# A minibinder along the loops of a thioredoxin-like protein

The starting design was a 79-residue minibinder that laid its first strand against the surface loops of its target, a thioredoxin-like fold domain-containing protein from Betaproteobacteria.

Target sequence: MTRRTYVSRLGLSLTGALVGLPLLSQAAPAILPAATSLPDELEKALKAKEPLIVMVSLAGCPFCKMARESHLSPMQKQGFPIVQVDMRSELPVKGFNGQMQTHDQCVKQWRVSIAPTLIFLGPKGQELVERMEGGYLPDFYGAYLDERIALARKSLRS

Starting design: QSEEEMLMERLKKLLELFKENGLDIPMIQIGGPVMAIDYDDVSEEGREKIKEIAEENGFKLVERYNEELDEEIPVIEKA

A model of the two together, with the target as the first chain:
Amino acid sequence: MTRRTYVSRLGLSLTGALVGLPLLSQAAPAILPAATSLPDELEKALKAKEPLIVMVSLAGCPFCKMARESHLSPMQKQGFPIVQVDMRSELPVKGFNGQMQTHDQCVKQWRVSIAPTLIFLGPKGQELVERMEGGYLPDFYGAYLDERIALARKSLRS
Amino acid sequence: QSEEEMLMERLKKLLELFKENGLDIPMIQIGGPVMAIDYDDVSEEGREKIKEIAEENGFKLVERYNEELDEEIPVIEKA
Repeated sequence: MTRRTYVSRLGLSLTGALVGLPLLSQAAPAILPAATSLPDELEKALKAKEPLIVMVSLAGCPFCKMARESHLSPMQKQGFPIVQVDMRSELPVKGFNGQMQTHDQCVKQWRVSIAPTLIFLGPKGQELVERMEGGYLPDFYGAYLDERIALARKSLRS
Repeated sequence: QSEEEMLMERLKKLLELFKENGLDIPMIQIGGPVMAIDYDDVSEEGREKIKEIAEENGFKLVERYNEELDEEIPVIEKA
């Protein structure tokens, strides 16, 4: 019971309600924005001619930490459209059908069962390329990610 | 490296076997073909089924210390 609850709470909001907004504004390096509206984030990505990258994460996941800290957060800080969706989280998010749901409901709709998973979304929330499931060979993660992004961009232009 | 890729594919097949048995549980990659699982809401019968299925497929279910959570967690790894 408590281990699952801890993992969900440690994701983004374990102490967020206490002083969460000021703490989040002082956030530790290497974080990603939690998704609040998938259609809005997708619209911003497509206007920038980029895919929207969704990182599905779970707290206590070392490969999630590696992917976020070494690759995704630096890209997001440079303006690449990336959002985080947390497995087993009840955080609210607007789905592509315009209805509010939880992060975990998005994860189940995508049928993601491995953290980390990267999903590359295009028009109407369609997946542009094969997902990246897991952190296979950490030394090559950046190269795999670059390849997926290149393929996703190509799909957007076709 | 190719053996790790083969083991990862076998682990993904193991996840499908869990789902076929009504055990749709999240997994966290914590090493190469090494996955932590979250079965706190899984019945004791379900936990025994997880162990049986894992062992039948060349894996074992063991408790390992996780530094971020400061607790022992269940992990599936090569037997």

The structures and binding effects described here are a model's estimates, plausible perhaps, but not measurements.

Along that strand, binder M27 and Q29 formed backbone hydrogen bonds with the target's S113–A115 loop, while binder P26, I28 and I30 rested on target M87/R88, L58/C61 and P62, respectively. The binder's first helix covered target I114 and Y136, and its acidic loop residues D38 and D41 formed salt bridges with target R88. Each mutation was made in the working design, meaning the best so far, and judged against it.

## The central strand and its surroundings

Q29R, in the binder's first strand, left predicted binding about the same. Glutamine had touched target F63 and G134 and hydrogen-bonded to the backbone of A115 and G135. Arginine gave these up and lay against target L58 and C61, while binder D41 lost its salt bridge. The new contacts may have offset the losses, but the starting design stayed in place.

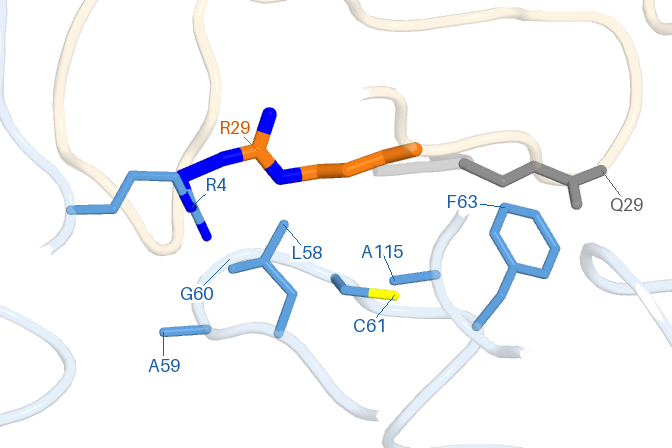
Q29R near target L58, C61, F63 and A115, with the old side chain in gray, the new one in orange and target residues in blue. The close-ups each come from a single predicted structure, whose polar contacts are dashed; a bond that most other predictions lack is treated as absent in the text.

E72Q removed a negative charge from the binder's fourth strand and came out level in the prediction. Neither side chain had a lasting contact with the target. Binder P26 and D41 lost their contacts with target R88, apparently at little cost.

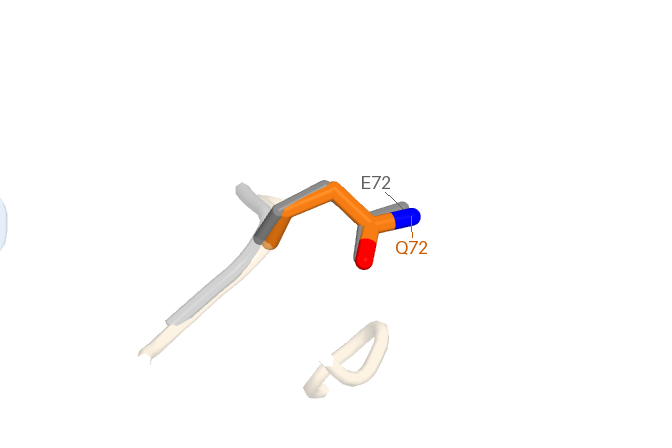
E72Q, with the old binder laid onto the new pose and no target residue close enough to draw.

With L69F, in a binder loop, computed binding hardly moved. Leucine had no regular partner on the target, whereas the larger phenylalanine reached target Y6. An extra contact does not necessarily make a better design.

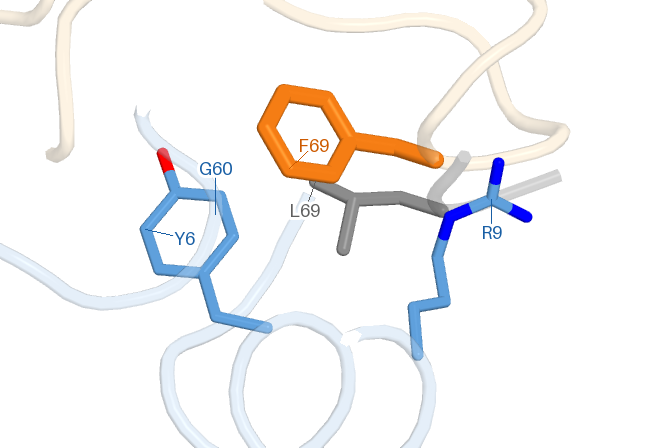
L69F near target Y6, R9 and G60, with the old binder laid onto the new pose.

Back on the first strand, Q29E was expected neither to help nor to hurt. Glutamate has nearly the shape of glutamine, and it kept the contacts with target F63 and G134 and the hydrogen bonds to A115 and G135. Position 29 had now tolerated a charge of either sign.

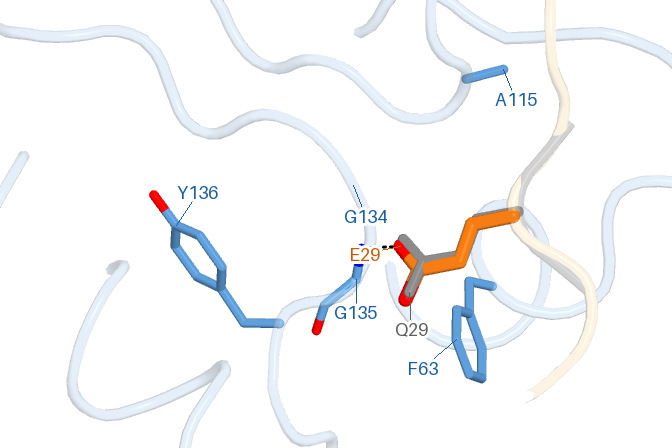
Q29E among target F63, A115, G134, G135 and Y136.

L69K put a positive charge in the binder loop, and predicted binding was essentially unchanged. Like leucine, lysine found no stable hold on the target. Binder K19 came to rest against target R111, with no evident benefit.

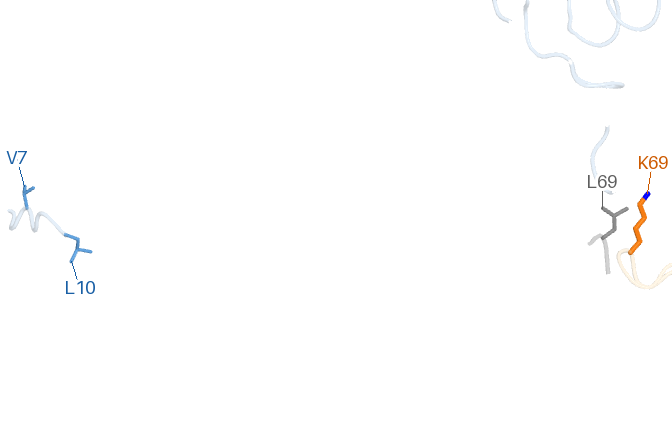
L69K with target V7 and L10.

The design carrying K19Y, in the first helix, was about as likely to bind as the working design, by the model. Lysine had sat near the like charge of target R111, and tyrosine lay against that arginine instead. Relieving repulsion sounds useful, but it may have been weak to begin with, or the gain offset as binder P26 lost touch with target R88. None of the mutations so far was kept.

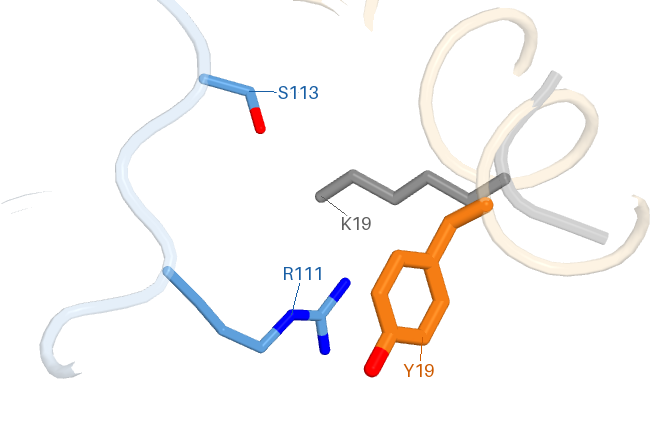
K19Y beside target R111 and S113.

## The strand between target L58–C61, M87 and S113–A115

I28R, in the middle of the first strand, made predicted binding far stronger. Isoleucine had touched target L58 and C61. Arginine kept both, extended over G60 and hydrogen-bonded to the backbone of A59, while binder L69 also settled against target A59. Arginine probably suited this loop because its hydrocarbon stem can cover nonpolar surface while its tip donates hydrogen bonds to backbone carbonyls. This became the working design.

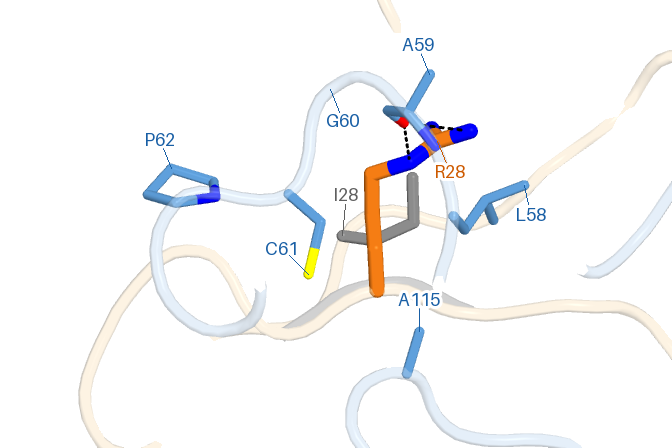
I28R against target L58, A59, G60, C61 and P62.

Changing that arginine with R28M sent computed binding down. Methionine still covered target L58, G60 and C61, but it could not supply the hydrogen bond to A59, and binder E5 also lost contact with target L137. The comparison suggests that arginine's polar tip mattered as well as its length. R28 stayed.

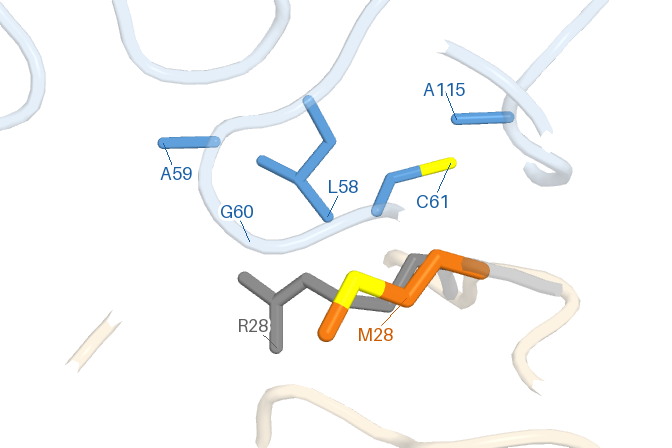
R28M against target L58, A59, G60 and C61.

One position earlier, M27P came out far behind in the prediction. Methionine's backbone had hydrogen-bonded to target S113 and A115, whereas proline merely leaned on S113 and I114. Binder R28 also slipped off target G60 and C61. Proline has no backbone NH and restricts the chain's shape, so it probably broke the strand pairing and displaced its neighbor.

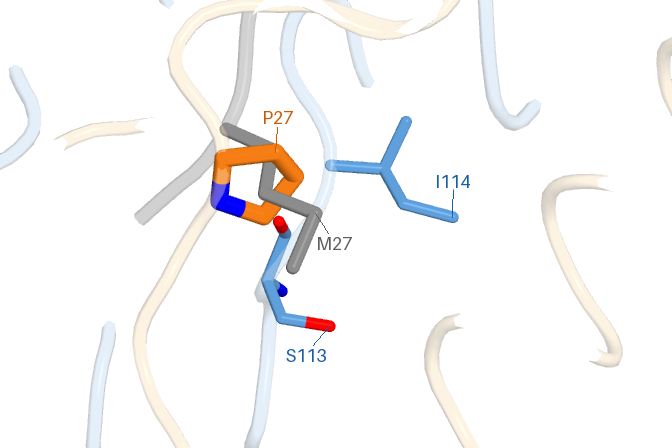
M27P beside target S113 and I114.

P26I, in the same strand, was expected to help greatly. Proline had touched target M87 and R88, and isoleucine touched only M87, but contacts appeared elsewhere. Binder K12 and L15 met target I114 and S113, respectively, and binder D40 gained a backbone hydrogen bond to target R88. Isoleucine, branched close to the backbone, favors extended strands and may have let the whole binder seat better. The working design now carried I28R+P26I.

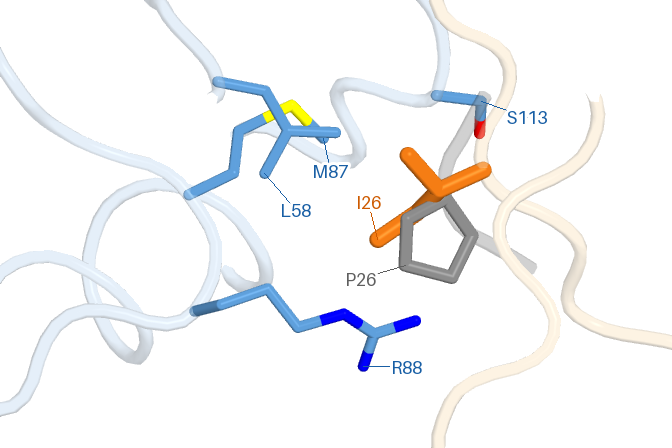
P26I among target L58, M87, R88 and S113.

## Contacts around target R88 and G60

In the binder's acidic loop, D38Y weakened predicted binding. Aspartate had formed a salt bridge with target R88, while the neutral tyrosine could only lie against it. Backbone hydrogen bonds from binder D40 to target R88 and from binder Q29 to target F63 also disappeared. New contacts by binder I26 and R28 did not compensate, suggesting that charge was worth more here than bulk.

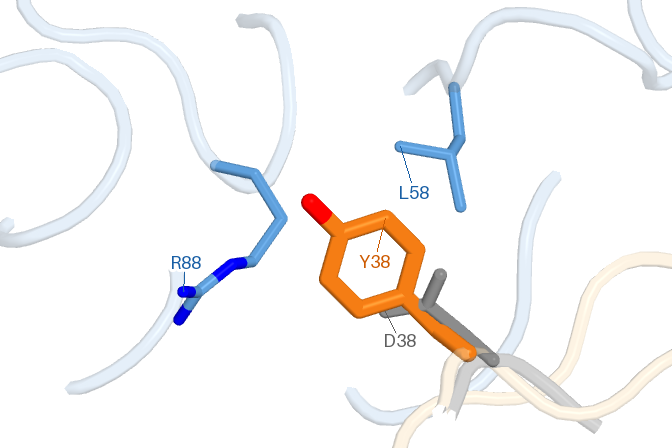
D38Y beside target L58 and R88.

Computed binding fell sharply with N66T, in the binder's third strand. Asparagine had rested on target G60 and hydrogen-bonded to its backbone, and threonine kept neither contact, probably because its polar group has a shorter reach. Farther away, binder K12 left target I114 and binder Q29 lost its backbone bond to target F63. The working design retained both D38 and N66.

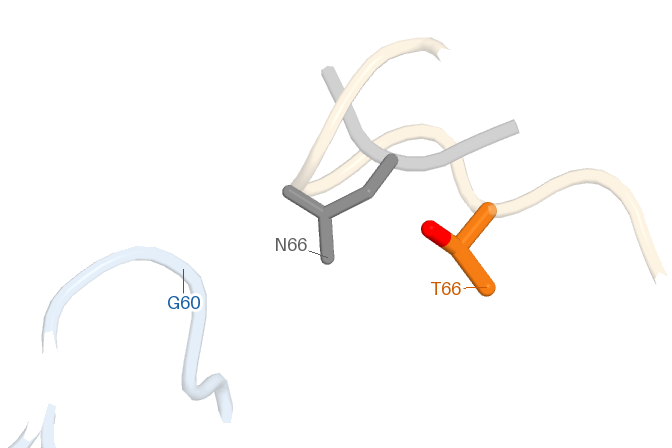
N66T near target G60.

## The strand and helix facing target I114 and L137

M27F, in the first strand, came out ahead in the prediction. Phenylalanine preserved the backbone hydrogen bonds to target S113 and A115. Binder R28 gained a hydrogen bond to the backbone of target G60, while binder M35 lost contact with target I114. The ring made no new target contact of its own, so its benefit may have been indirect, perhaps through steadying the strand. M27F joined I28R+P26I in the working design.

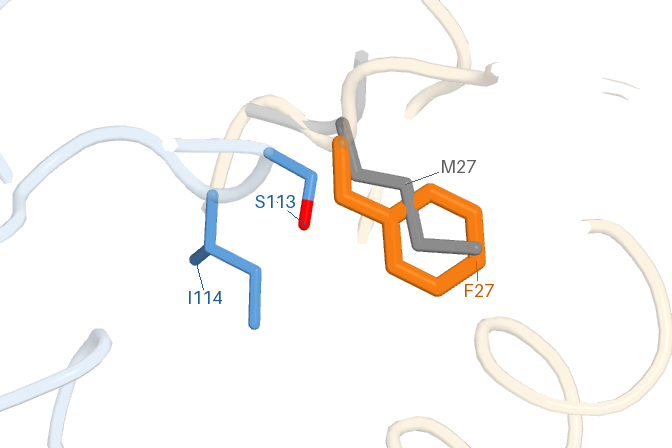
M27F beside target S113 and I114.

E4K reversed a charge near the start of the first helix and made the design far less likely to bind, by the model. Both side chains touched target L137. The losses lay elsewhere, in the hydrogen bonds from binder R28, D40 and N66 to target A59, R88 and G60, respectively. The binder may have shifted as a whole, though the local contacts do not explain why.

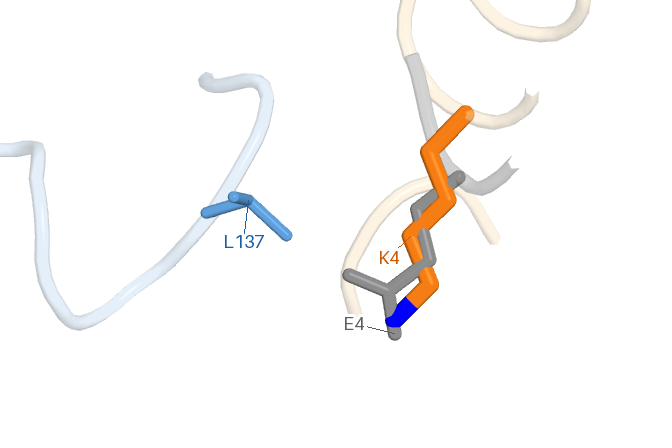
E4K beside target L137.

## The edges of the interface

The loop mutation L69F was tried again, and this time it was expected to hurt. Binder L69 now sat against target A59 and G60, as did the phenylalanine replacing it. Binder R28 lost its hydrogen bond to target G60 and binder D38 left target L58. In the helix, E5 gained a hydrogen bond to target Y144, and K12 traded its bond to the backbone of target E133 for a salt bridge. A ring that was harmless when position 69 had no partner may have crowded this closer fit, and it was not kept.

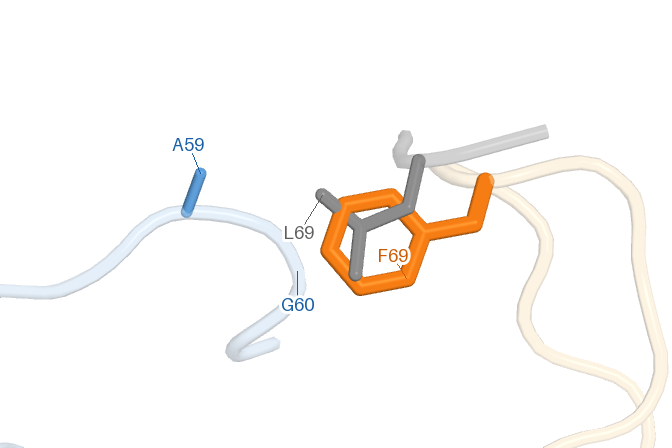
L69F against target A59 and G60.

Predicted binding was also weaker with E4M in the first helix. Methionine stayed against target L137, but binder K12 lost its hydrogen bond to the backbone of target E133. Added contacts by binder Q29 and M35 did not make up the difference. Since both a neutral and a positive replacement fell behind, the negative charge of E4 may have mattered, although it had no salt bridge to the target.

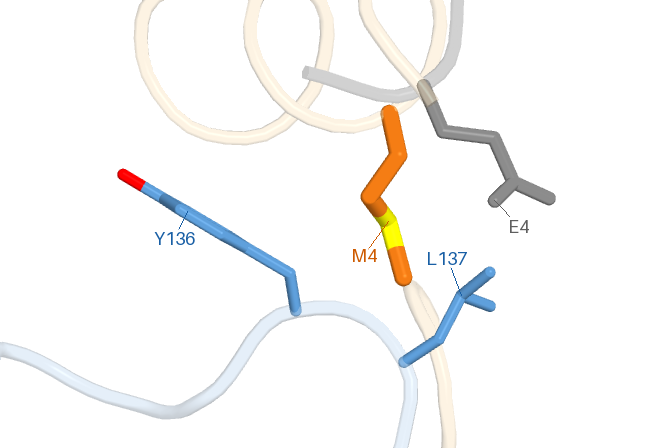
E4M near target Y136 and L137.

## Strand side chains facing target C61 and M87

R28G removed a side chain from the first strand, and computed binding went down. Glycine only grazed target L58, C61 and A115, and arginine's hydrogen bonds to A59 and G60 were gone. Binder D40 also lost its bonds to target R88. New contacts by binder E9, I26 and F27 may have softened the loss, but the result again pointed to a need for a long hydrogen-bond donor here.

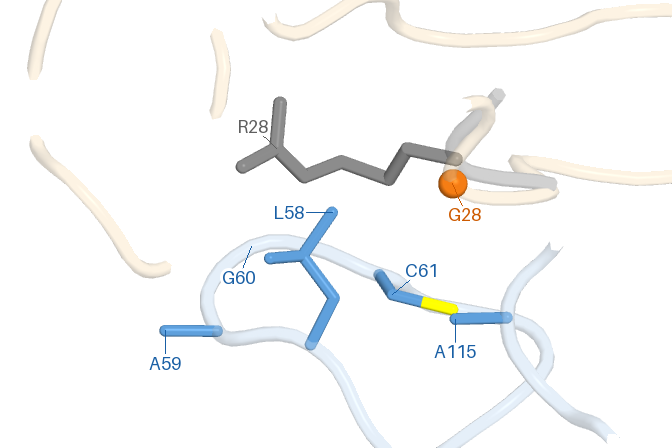
R28G near target L58, A59, G60, C61 and A115.

Shortening a nearby side chain with I26V left predicted binding about where it was. Valine still touched target M87, although binder D40 lost its backbone hydrogen bond and D41 its salt bridge to target R88. Valine shares isoleucine's branching and preference for strands, which may have counted for more than size. The working design kept I26.

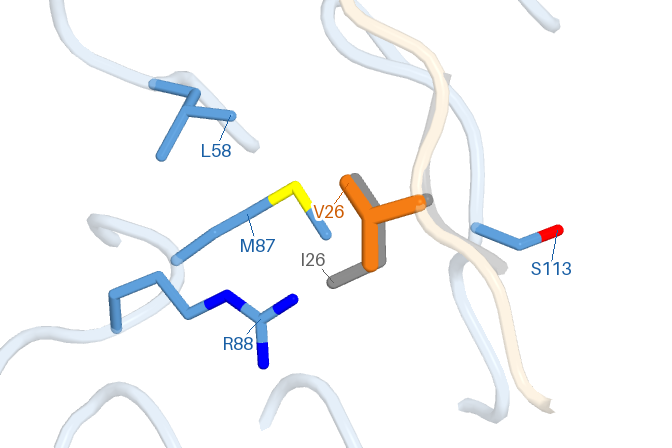
I26V among target L58, M87, R88 and S113.

## The interface as a whole

The best design carried P26I+M27F+I28R. Its predicted binding was far stronger than that of the starting design, and its interface was modelled with confidence.

Final design: QSEEEMLMERLKKLLELFKENGLDIIFRQIGGPVMAIDYDDVSEEGREKIKEIAEENGFKLVERYNEELDEEIPVIEKA

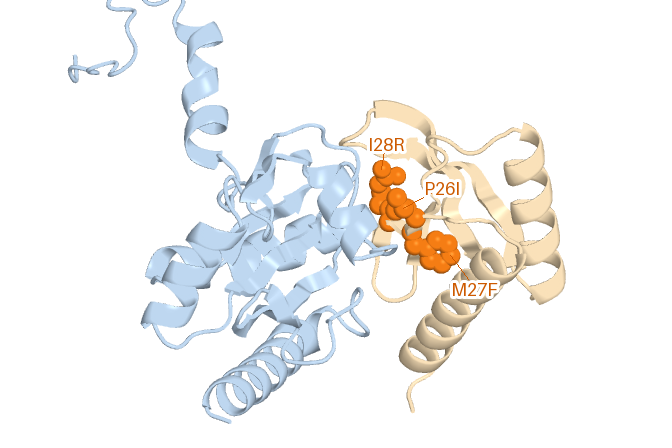
The final complex, with the target in pale blue, the binder in pale orange and the side chains of P26I+M27F+I28R as orange spheres.

The predictions favored a binder strand paired with the backbone of target S113 and A115. On that strand they preferred a branched hydrophobic residue at 26, isoleucine or valine, against target M87, and phenylalanine at 27. At 28 they favored arginine, which both covered the target's L58–C61 loop and hydrogen-bonded to its backbone. Around this core, the preferred binder residues were asparagine at 66 and leucine at 69 by target G60, aspartate at 38 opposite target R88, and glutamate at 4 near target L137. Binder positions 19, 29 and 72 tolerated the changes tried, though only the starting design was tested there.

The predictions argued against proline at binder position 26 or 27, a side chain without a hydrogen-bonding tip at 28, and threonine at 66. They also disfavored giving up the negative charge at 4 or 38, and placing a bulky ring at 69 once that loop lay against the target.